Student: The target is a SiaC family regulatory phosphoprotein domain-containing protein from Cytophagales, possibly just one domain of it: MKSLLIESTPYTPKVWLDTKTNIFEISGESYSDDTVAFFEPIMEWLQEFLTKNTQPIEFNFCMNYLNTGTSKRFVMIISILEDYYKSSKVWTEVNWFVHTDDADIMTIGEDFQEYFETIPINIKFIRE

The starting binder is a 112-residue nanobody: EVQLVESGGGLVQAGGSLRLSCVASGIDVELAILAWYRQPPGNERDWVATIVQEVTVYADSVKGRFTVSRDNAKNTLYLQMNSLEPEDTATYYCWDNFNKIWGQGTLVTVSS

Here is the predicted structure of the unmutated complex.
Amino acid sequence: MKSLLIESTPYTPKVWLDTKTNIFEISGESYSDDTVAFFEPIMEWLQEFLTKNTQPIEFNFCMNYLNTGTSKRFVMIISILEDYYKSSKVWTEVNWFVHTDDADIMTIGEDFQEYFETIPINIKFIRE
Amino acid sequence: EVQLVESGGGLVQAGGSLRLSCVASGIDVELAILAWYRQPPGNERDWVATIVQEVTVYADSVKGRFTVSRDNAKNTLYLQMNSLEPEDTATYYCWDNFNKIWGQGTLVTVSS
């Protein structure tokens, strides 16, 4: 299955789903009026990939900003990953990257950790 | 400079079919994130379908009836609409996610 690369724009994040390494990244900013048009193909791609995958997955979020619509999409993505982790027993982990002092991004990551009890969600700090 | 031009709208009977085109300039449709939206009379625009690379996705209301495709040689996006219902009556817009550009729209009217 081919890797998925979507370059960032001022309003949408970069998406790099690299099937050669199984290191997946969503990074940048999301101000999205267009969460459905942007995220539906990413979720469809991910669901198809997971039907074939047998290798560990590292899913990295490195956001400078995201709105409520985007955070709901991230819950859906992590739900897909958690269901896969539980059913396949293939190691699957989420890394939530936070710039030091970014209390809003930190709080979102902590909410994800509280909501998802099975999949590992690791909060990692970025130095500037 | 990016421009999107829709065509192919018109009046069609319920149960009928119609094919919309969106001719793009200033972008490469093969590399873009392109979507169809529709705006029913007096309502907000609703997402219909997206294509990026080889991935296509559809709103639940049109899944199984509508098909999005592209012709890279003509730099054109298509929406094939089958089994049309009066609720599909709307102005249909092509959308380029990367540049935040809408087309002018093409009106589809489905009569019962």

How does it sit?

Tutor: Every structure and outcome here is a computed prediction, not a measurement. Numbering runs sequentially along each chain, without an antibody scheme.

The binder's framework residues Y37 and W47 rest on a helical stretch of the target, covering V36, A37 and E40. In CDR2, T50 hydrogen-bonds to the backbone of target A37 and joins V52, V55 and V57 around target P41. I33 in CDR1 lies against target I6 and F38, while F98 and K100 in CDR3 reach the target's loop residues T9 and Y11.

Student: For the first trial, were the binder to carry I33Y, how would it fare?

Tutor: Likely worse, so the starting design remains the incumbent, our best so far. I33 sits against the hydrophobic target residues I6 and F38, and with tyrosine the binder cannot be placed reliably. A larger ring with a polar tip may not fit there.

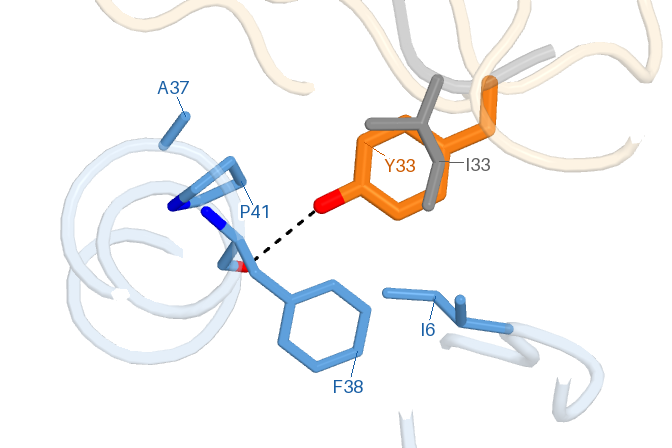
I33Y beside target I6, A37, F38 and P41, with the old side chain gray, the new one orange and the target's residues blue. Each close-up shows one of several predicted models, with close polar atoms joined by dashes; a bond that most other predictions lack is treated as absent in the text.

Student: Is the binder improved by T56E?

Tutor: It appears not; predicted binding worsens, and threonine stays. T56 in CDR2 only grazes target E44, and the variant's placement is uncertain. Repulsion between the two glutamates is one possible cause.

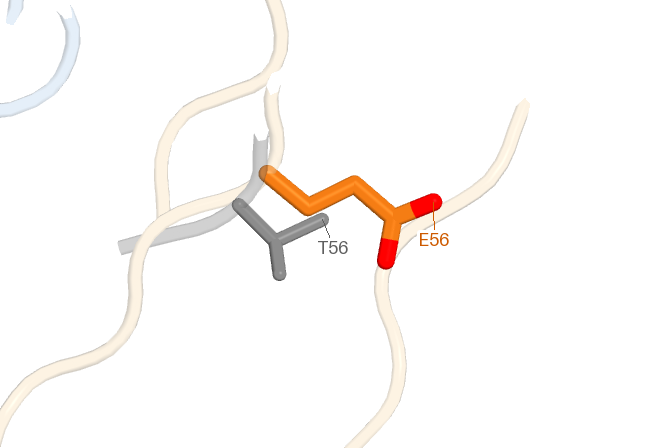
T56E, with no target residue close enough to be drawn.

Student: Does N97Y improve binding?

Tutor: No, it is predicted to make binding worse and is dropped. N97 in CDR3 lightly touches target T12 and F38. Tyrosine yields no dependable arrangement, perhaps because its ring is too bulky for this spot.

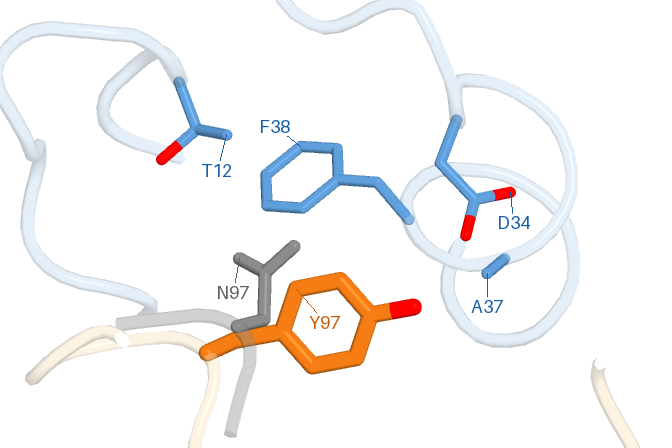
N97Y with target T12, D34, A37 and F38.

Student: I only have budget for variants that improve binding. Does V52W qualify?

Tutor: It doesn't; computed binding goes down, so valine stays. V52 rests against target P41, whereas the tryptophan variant has no clear binding position. Such a large ring plausibly crowds the helix.

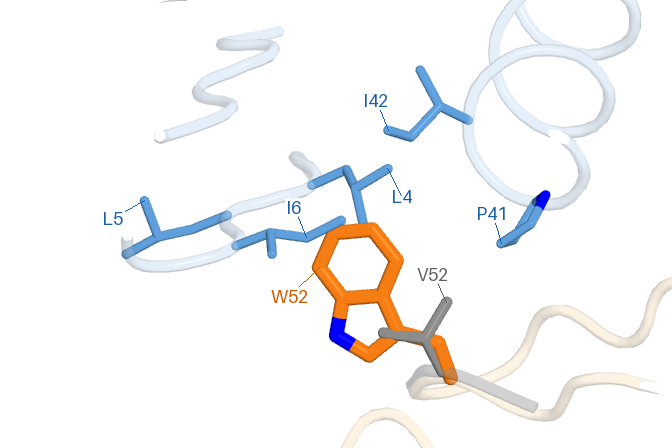
V52W laid onto the earlier design's pose, with target L4, L5, I6, P41 and I42.

Student: Does W95Y weaken binding?

Tutor: Yes, it is expected to, and the incumbent stands. W95 in CDR3 just brushes target D34. Tyrosine could in principle donate a hydrogen bond to that carboxylate, but the complex is too uncertain to show one or to explain the loss.

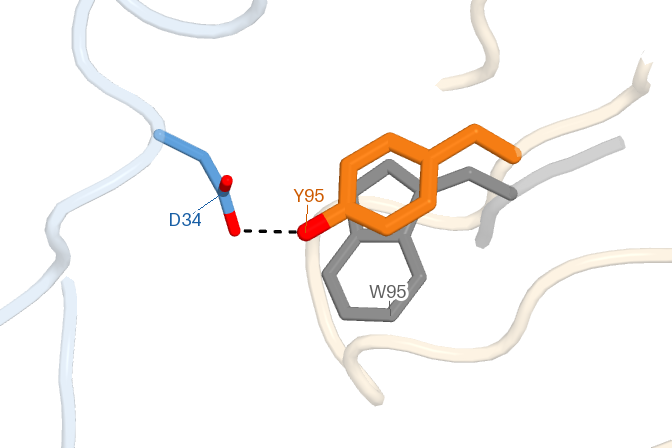
W95Y beside target D34.

Student: Does N97I leave affinity intact?

Tutor: Predicted affinity actually increases, making this the incumbent. Where asparagine skims target T12 and F38, isoleucine settles against target A37 and F38. Those nonpolar side chains probably prefer a hydrophobic partner, and the earlier tyrosine suggests it should be moderate in size. The binder's W95 also gains a hydrogen bond to target D34, and its F98 reaches target I6.

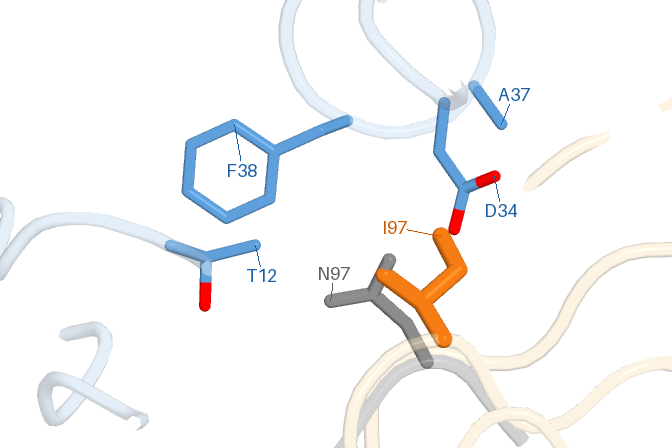
N97I with target T12, D34, A37 and F38.

Student: How would F98A fare against that incumbent?

Tutor: Likely better, and it is carried forward. F98 lies against target I6 and T9, while alanine scarcely reaches target T9 and Y11. The binder's I33 loses its contact with target I6 as well, so the contacts don't explain the gain.

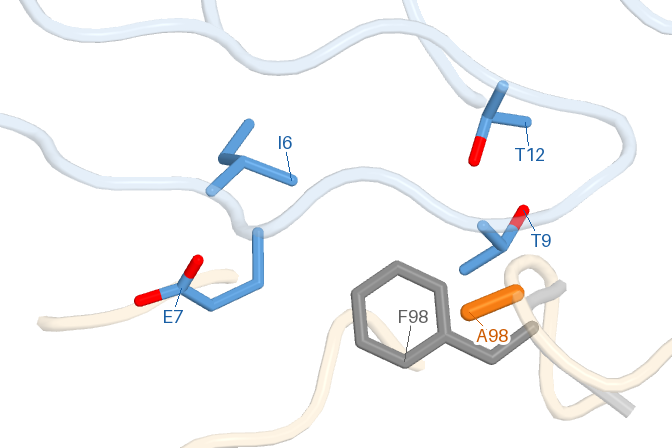
F98A with target I6, E7, T9 and T12.

Student: Is the binder improved by K100Q?

Tutor: It appears not; modelled binding is about the same, so lysine stays. Both side chains lean on target Y11, suggesting that this contact doesn't need a positive charge. Binder I33 regains target I6 without evident benefit.

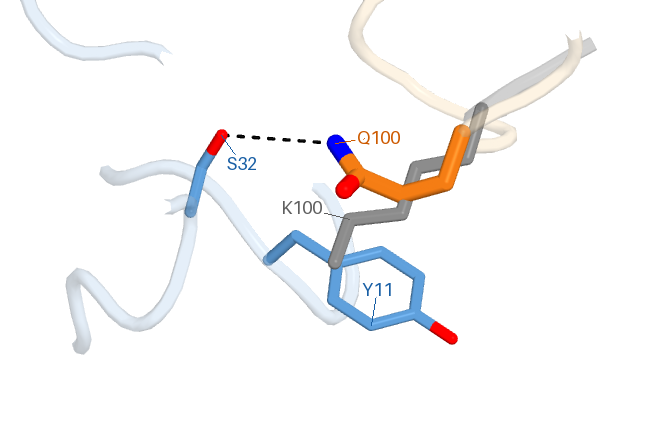
K100Q with target Y11 and S32.

Student: Does V52T improve binding?

Tutor: No, it makes predicted binding far worse, and valine is kept. In the incumbent, V52 nestles among target L4, I6 and P41; with threonine, no trustworthy placement emerges. The two side chains are nearly the same shape, so the likely cost is burying a hydroxyl in a hydrophobic patch. Together with tryptophan, this suggests that both size and polarity matter here.

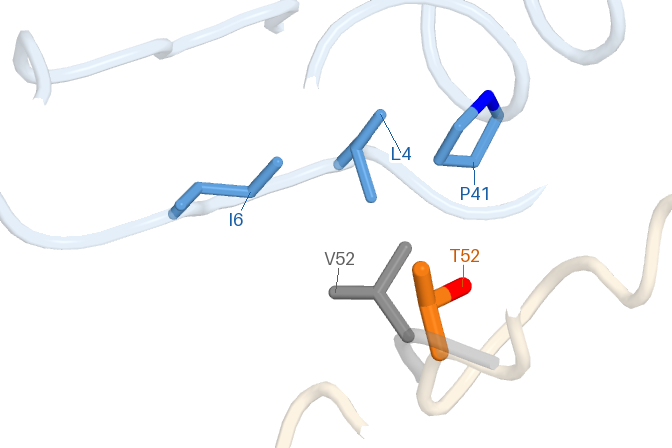
V52T with target L4, I6 and P41.

Student: Does V57A earn a place in my budget?

Tutor: It does; computed binding goes up, and it joins the incumbent. Valine contacts target E40, P41 and E44, and alanine keeps the first two. A smaller side chain may let the binder seat more comfortably on the helix. Elsewhere, binder I33 and A98 pick up target I6 and T9 respectively, although binder Q53 loses target L4 and a hydrogen bond to the backbone of target S3.

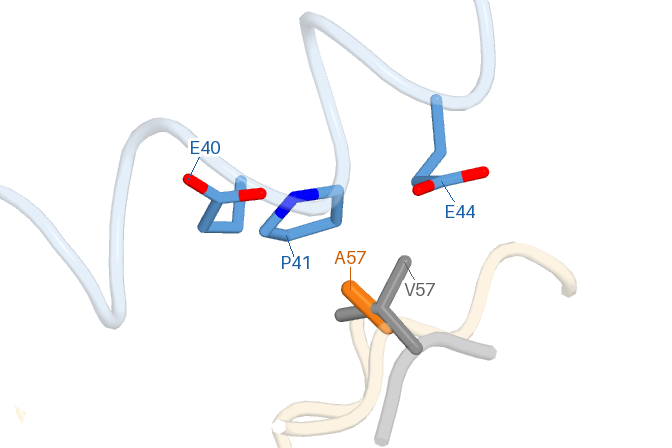
V57A with target E40, P41 and E44.

Student: Does L31Q weaken binding?

Tutor: No, predicted binding looks unaffected, and the incumbent keeps leucine. Neither side chain at this CDR1 position makes lasting contact with the target, which may be why the added polarity matters little.

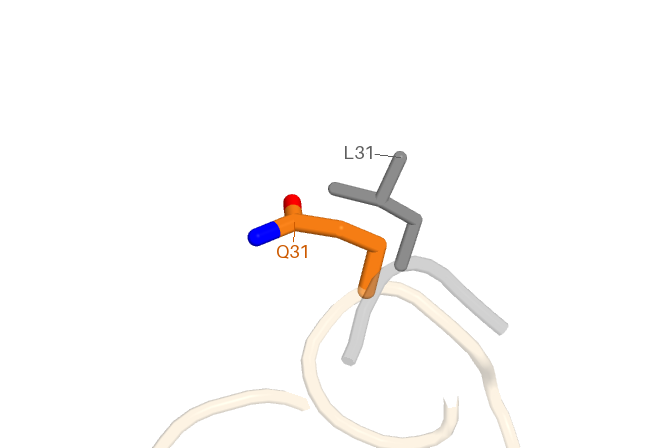
L31Q, with no target residue near enough to appear.

Student: Does D28T+T56S+W95H leave affinity where it is?

Tutor: No, modelled affinity rises, and all three replacements are carried forward. Binder position 28 in CDR1 has no consistent target contact either way, and S56 grazes target E44 just as threonine does. W95 by now only brushes target D34, whereas H95 hydrogen-bonds to it. Binder Q53 also regains target L4, and binder I97 adds target D34. A compact donor facing a carboxylate is an attractive explanation, but this trial cannot assign the credit to any one replacement.

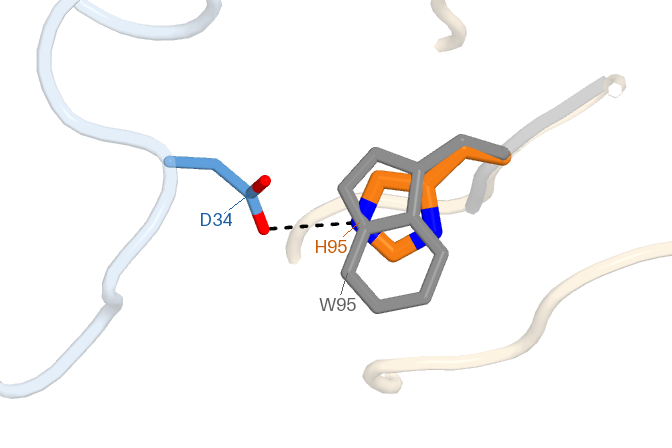
W95H beside target D34.

Student: Were the binder to carry V52T+S56P+A57L, how would it compare?

Tutor: Likely far worse, so none is kept. In the incumbent, V52 meets target I6 and P41, S56 skims target E44, and A57 meets target E40 and P41. The variant cannot be positioned with confidence. V52T has already done badly alone, proline may strain the CDR2 backbone, and leucine may crowd the helix, but their effects aren't separated here.

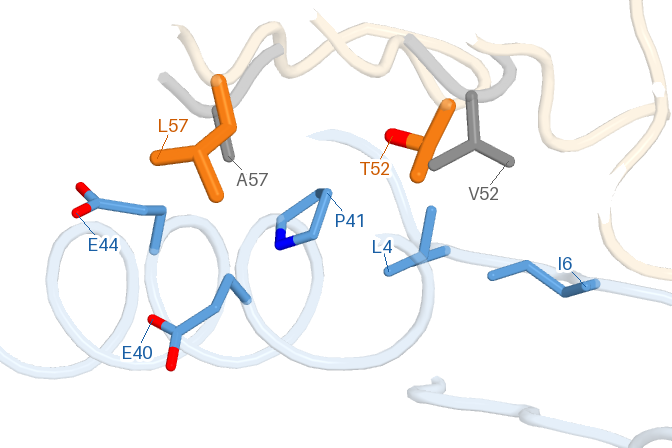
A57L and V52T with target L4, I6, E40, P41 and E44.

Student: Is the binder improved by V55Y?

Tutor: It appears not; predicted binding worsens, and valine remains. V55 rests on target P41 and W45. Tyrosine keeps target W45 but trades P41 for M1 at the target's N-terminus, probably a poor substitute for close packing against the helix.

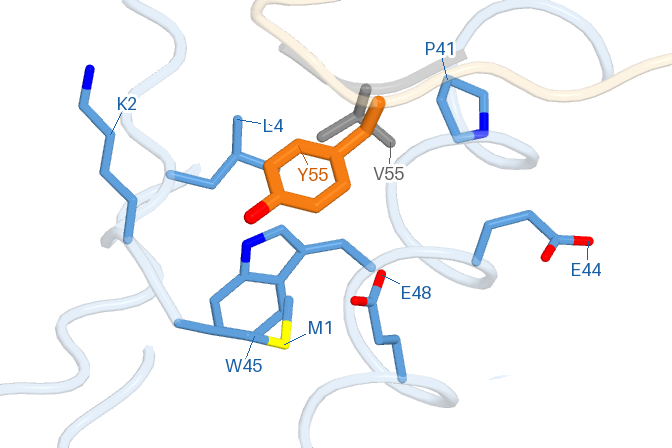
V55Y with target residues including M1, P41, E44 and W45.

Student: Does I97F improve binding?

Tutor: No, it is computed to make binding worse, so isoleucine stays. Phenylalanine still touches target A37 and F38, but not D34. Binder H95 loses its hydrogen bond to target D34, and binder Y37 and T50 lose their packing against target A37. As with tyrosine here, the ring may be too large, easing its neighbours off the target.

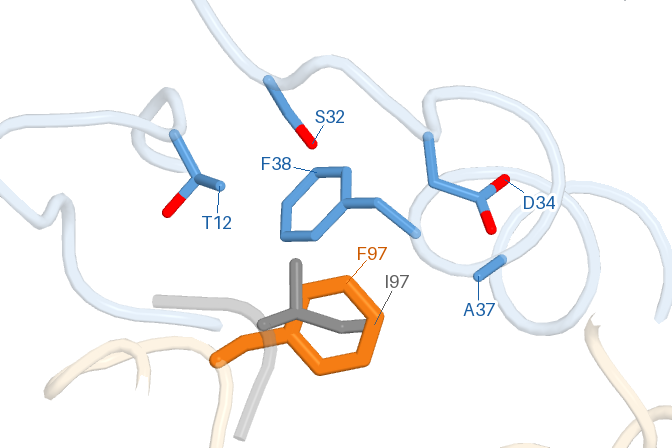
I97F with target T12, S32, D34, A37 and F38.

Student: Would A57L alone qualify for my budget?

Tutor: It wouldn't; predicted binding falls sharply, and alanine stays. Leucine adds target E44 to alanine's contacts with target E40 and P41, but the binder shifts. Its Y37 and W47 both lose target A37, and W47 also loses target V36. New contacts, such as binder I33 with target I42, apparently don't compensate. With alanine ahead of both valine and leucine, space seems tight here.

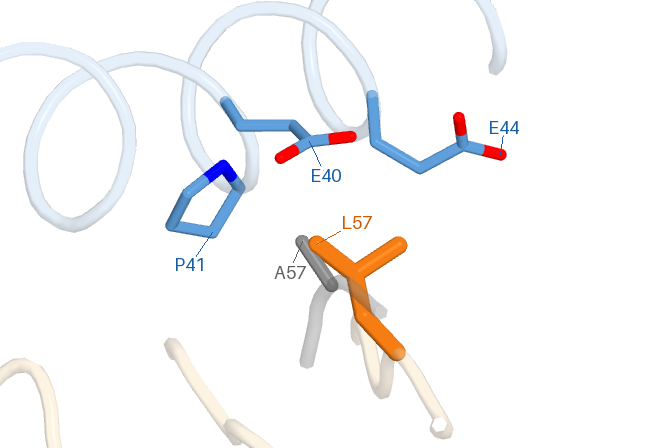
A57L with target E40, P41 and E44.

Student: Does T50R weaken binding?

Tutor: Yes, it is predicted to weaken it greatly, and the incumbent stands. T50 fits against target A37 and P41 and hydrogen-bonds to the former's backbone. Arginine keeps target P41 and forms a salt bridge with target E44, but gives up that backbone bond. The binder moves, gaining CDR1 contacts while its framework loses contacts with target D34, V36 and A37. The long side chain probably cannot fit without disturbing the whole arrangement.

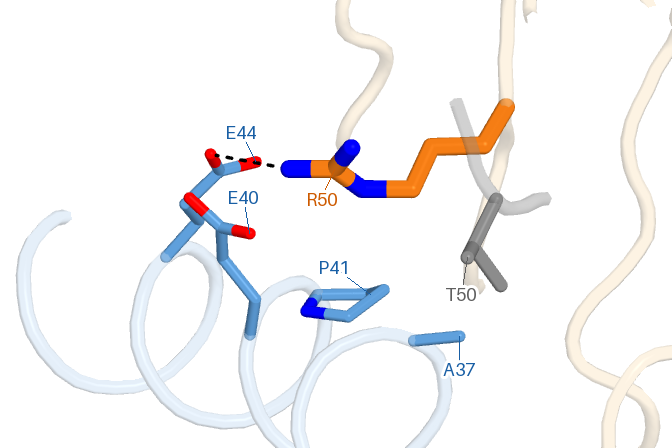
T50R with target A37, E40, P41 and E44.

Student: Which design is best overall?

Tutor: The incumbent carrying D28T+T56S+V57A+W95H+N97I+F98A: EVQLVESGGGLVQAGGSLRLSCVASGITVELAILAWYRQPPGNERDWVATIVQEVSAYADSVKGRFTVSRDNAKNTLYLQMNSLEPEDTATYYCHDIANKIWGQGTLVTVSS

It is predicted to bind far better than the starting design, and its interface is modelled with confidence.

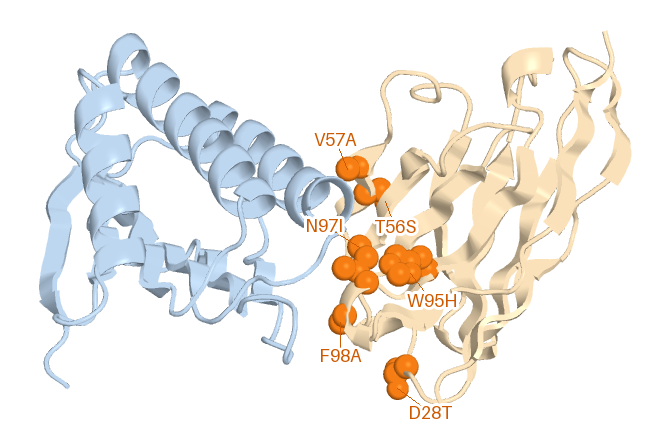
The whole final complex, with the target pale blue, the binder pale orange and the side chains that differ from the start as orange spheres.

Student: So what does this target want from a binder?

Tutor: The predictions favor compact side chains fitted closely around target A37, F38 and P41 and the neighbouring strand at I6. On the binder, that means aliphatic I33, V52, V55 and I97, a small alanine at 57, and T50 bonding to the target's backbone. Alanine is also preferred to phenylalanine at 98, for unclear reasons.

The binder's framework aromatics Y37 and W47 cover the helical surface, and its Y37 and H95 hydrogen-bond to target D34. Binder Q53 bonds to the backbone of target L5, while binder E54 and K63 form salt bridges with target K2 and E44 respectively, though no trial isolates those polar contacts. Lysine and glutamine serve about equally against target Y11.

The predictions argue against aromatic rings at binder positions 33, 52, 55 and 97, a hydroxyl at 52, glutamate at 56, tyrosine at 95, and long side chains at 50 or 57. They favor preserving the close fit on the helix over reaching for an extra contact, even a salt bridge.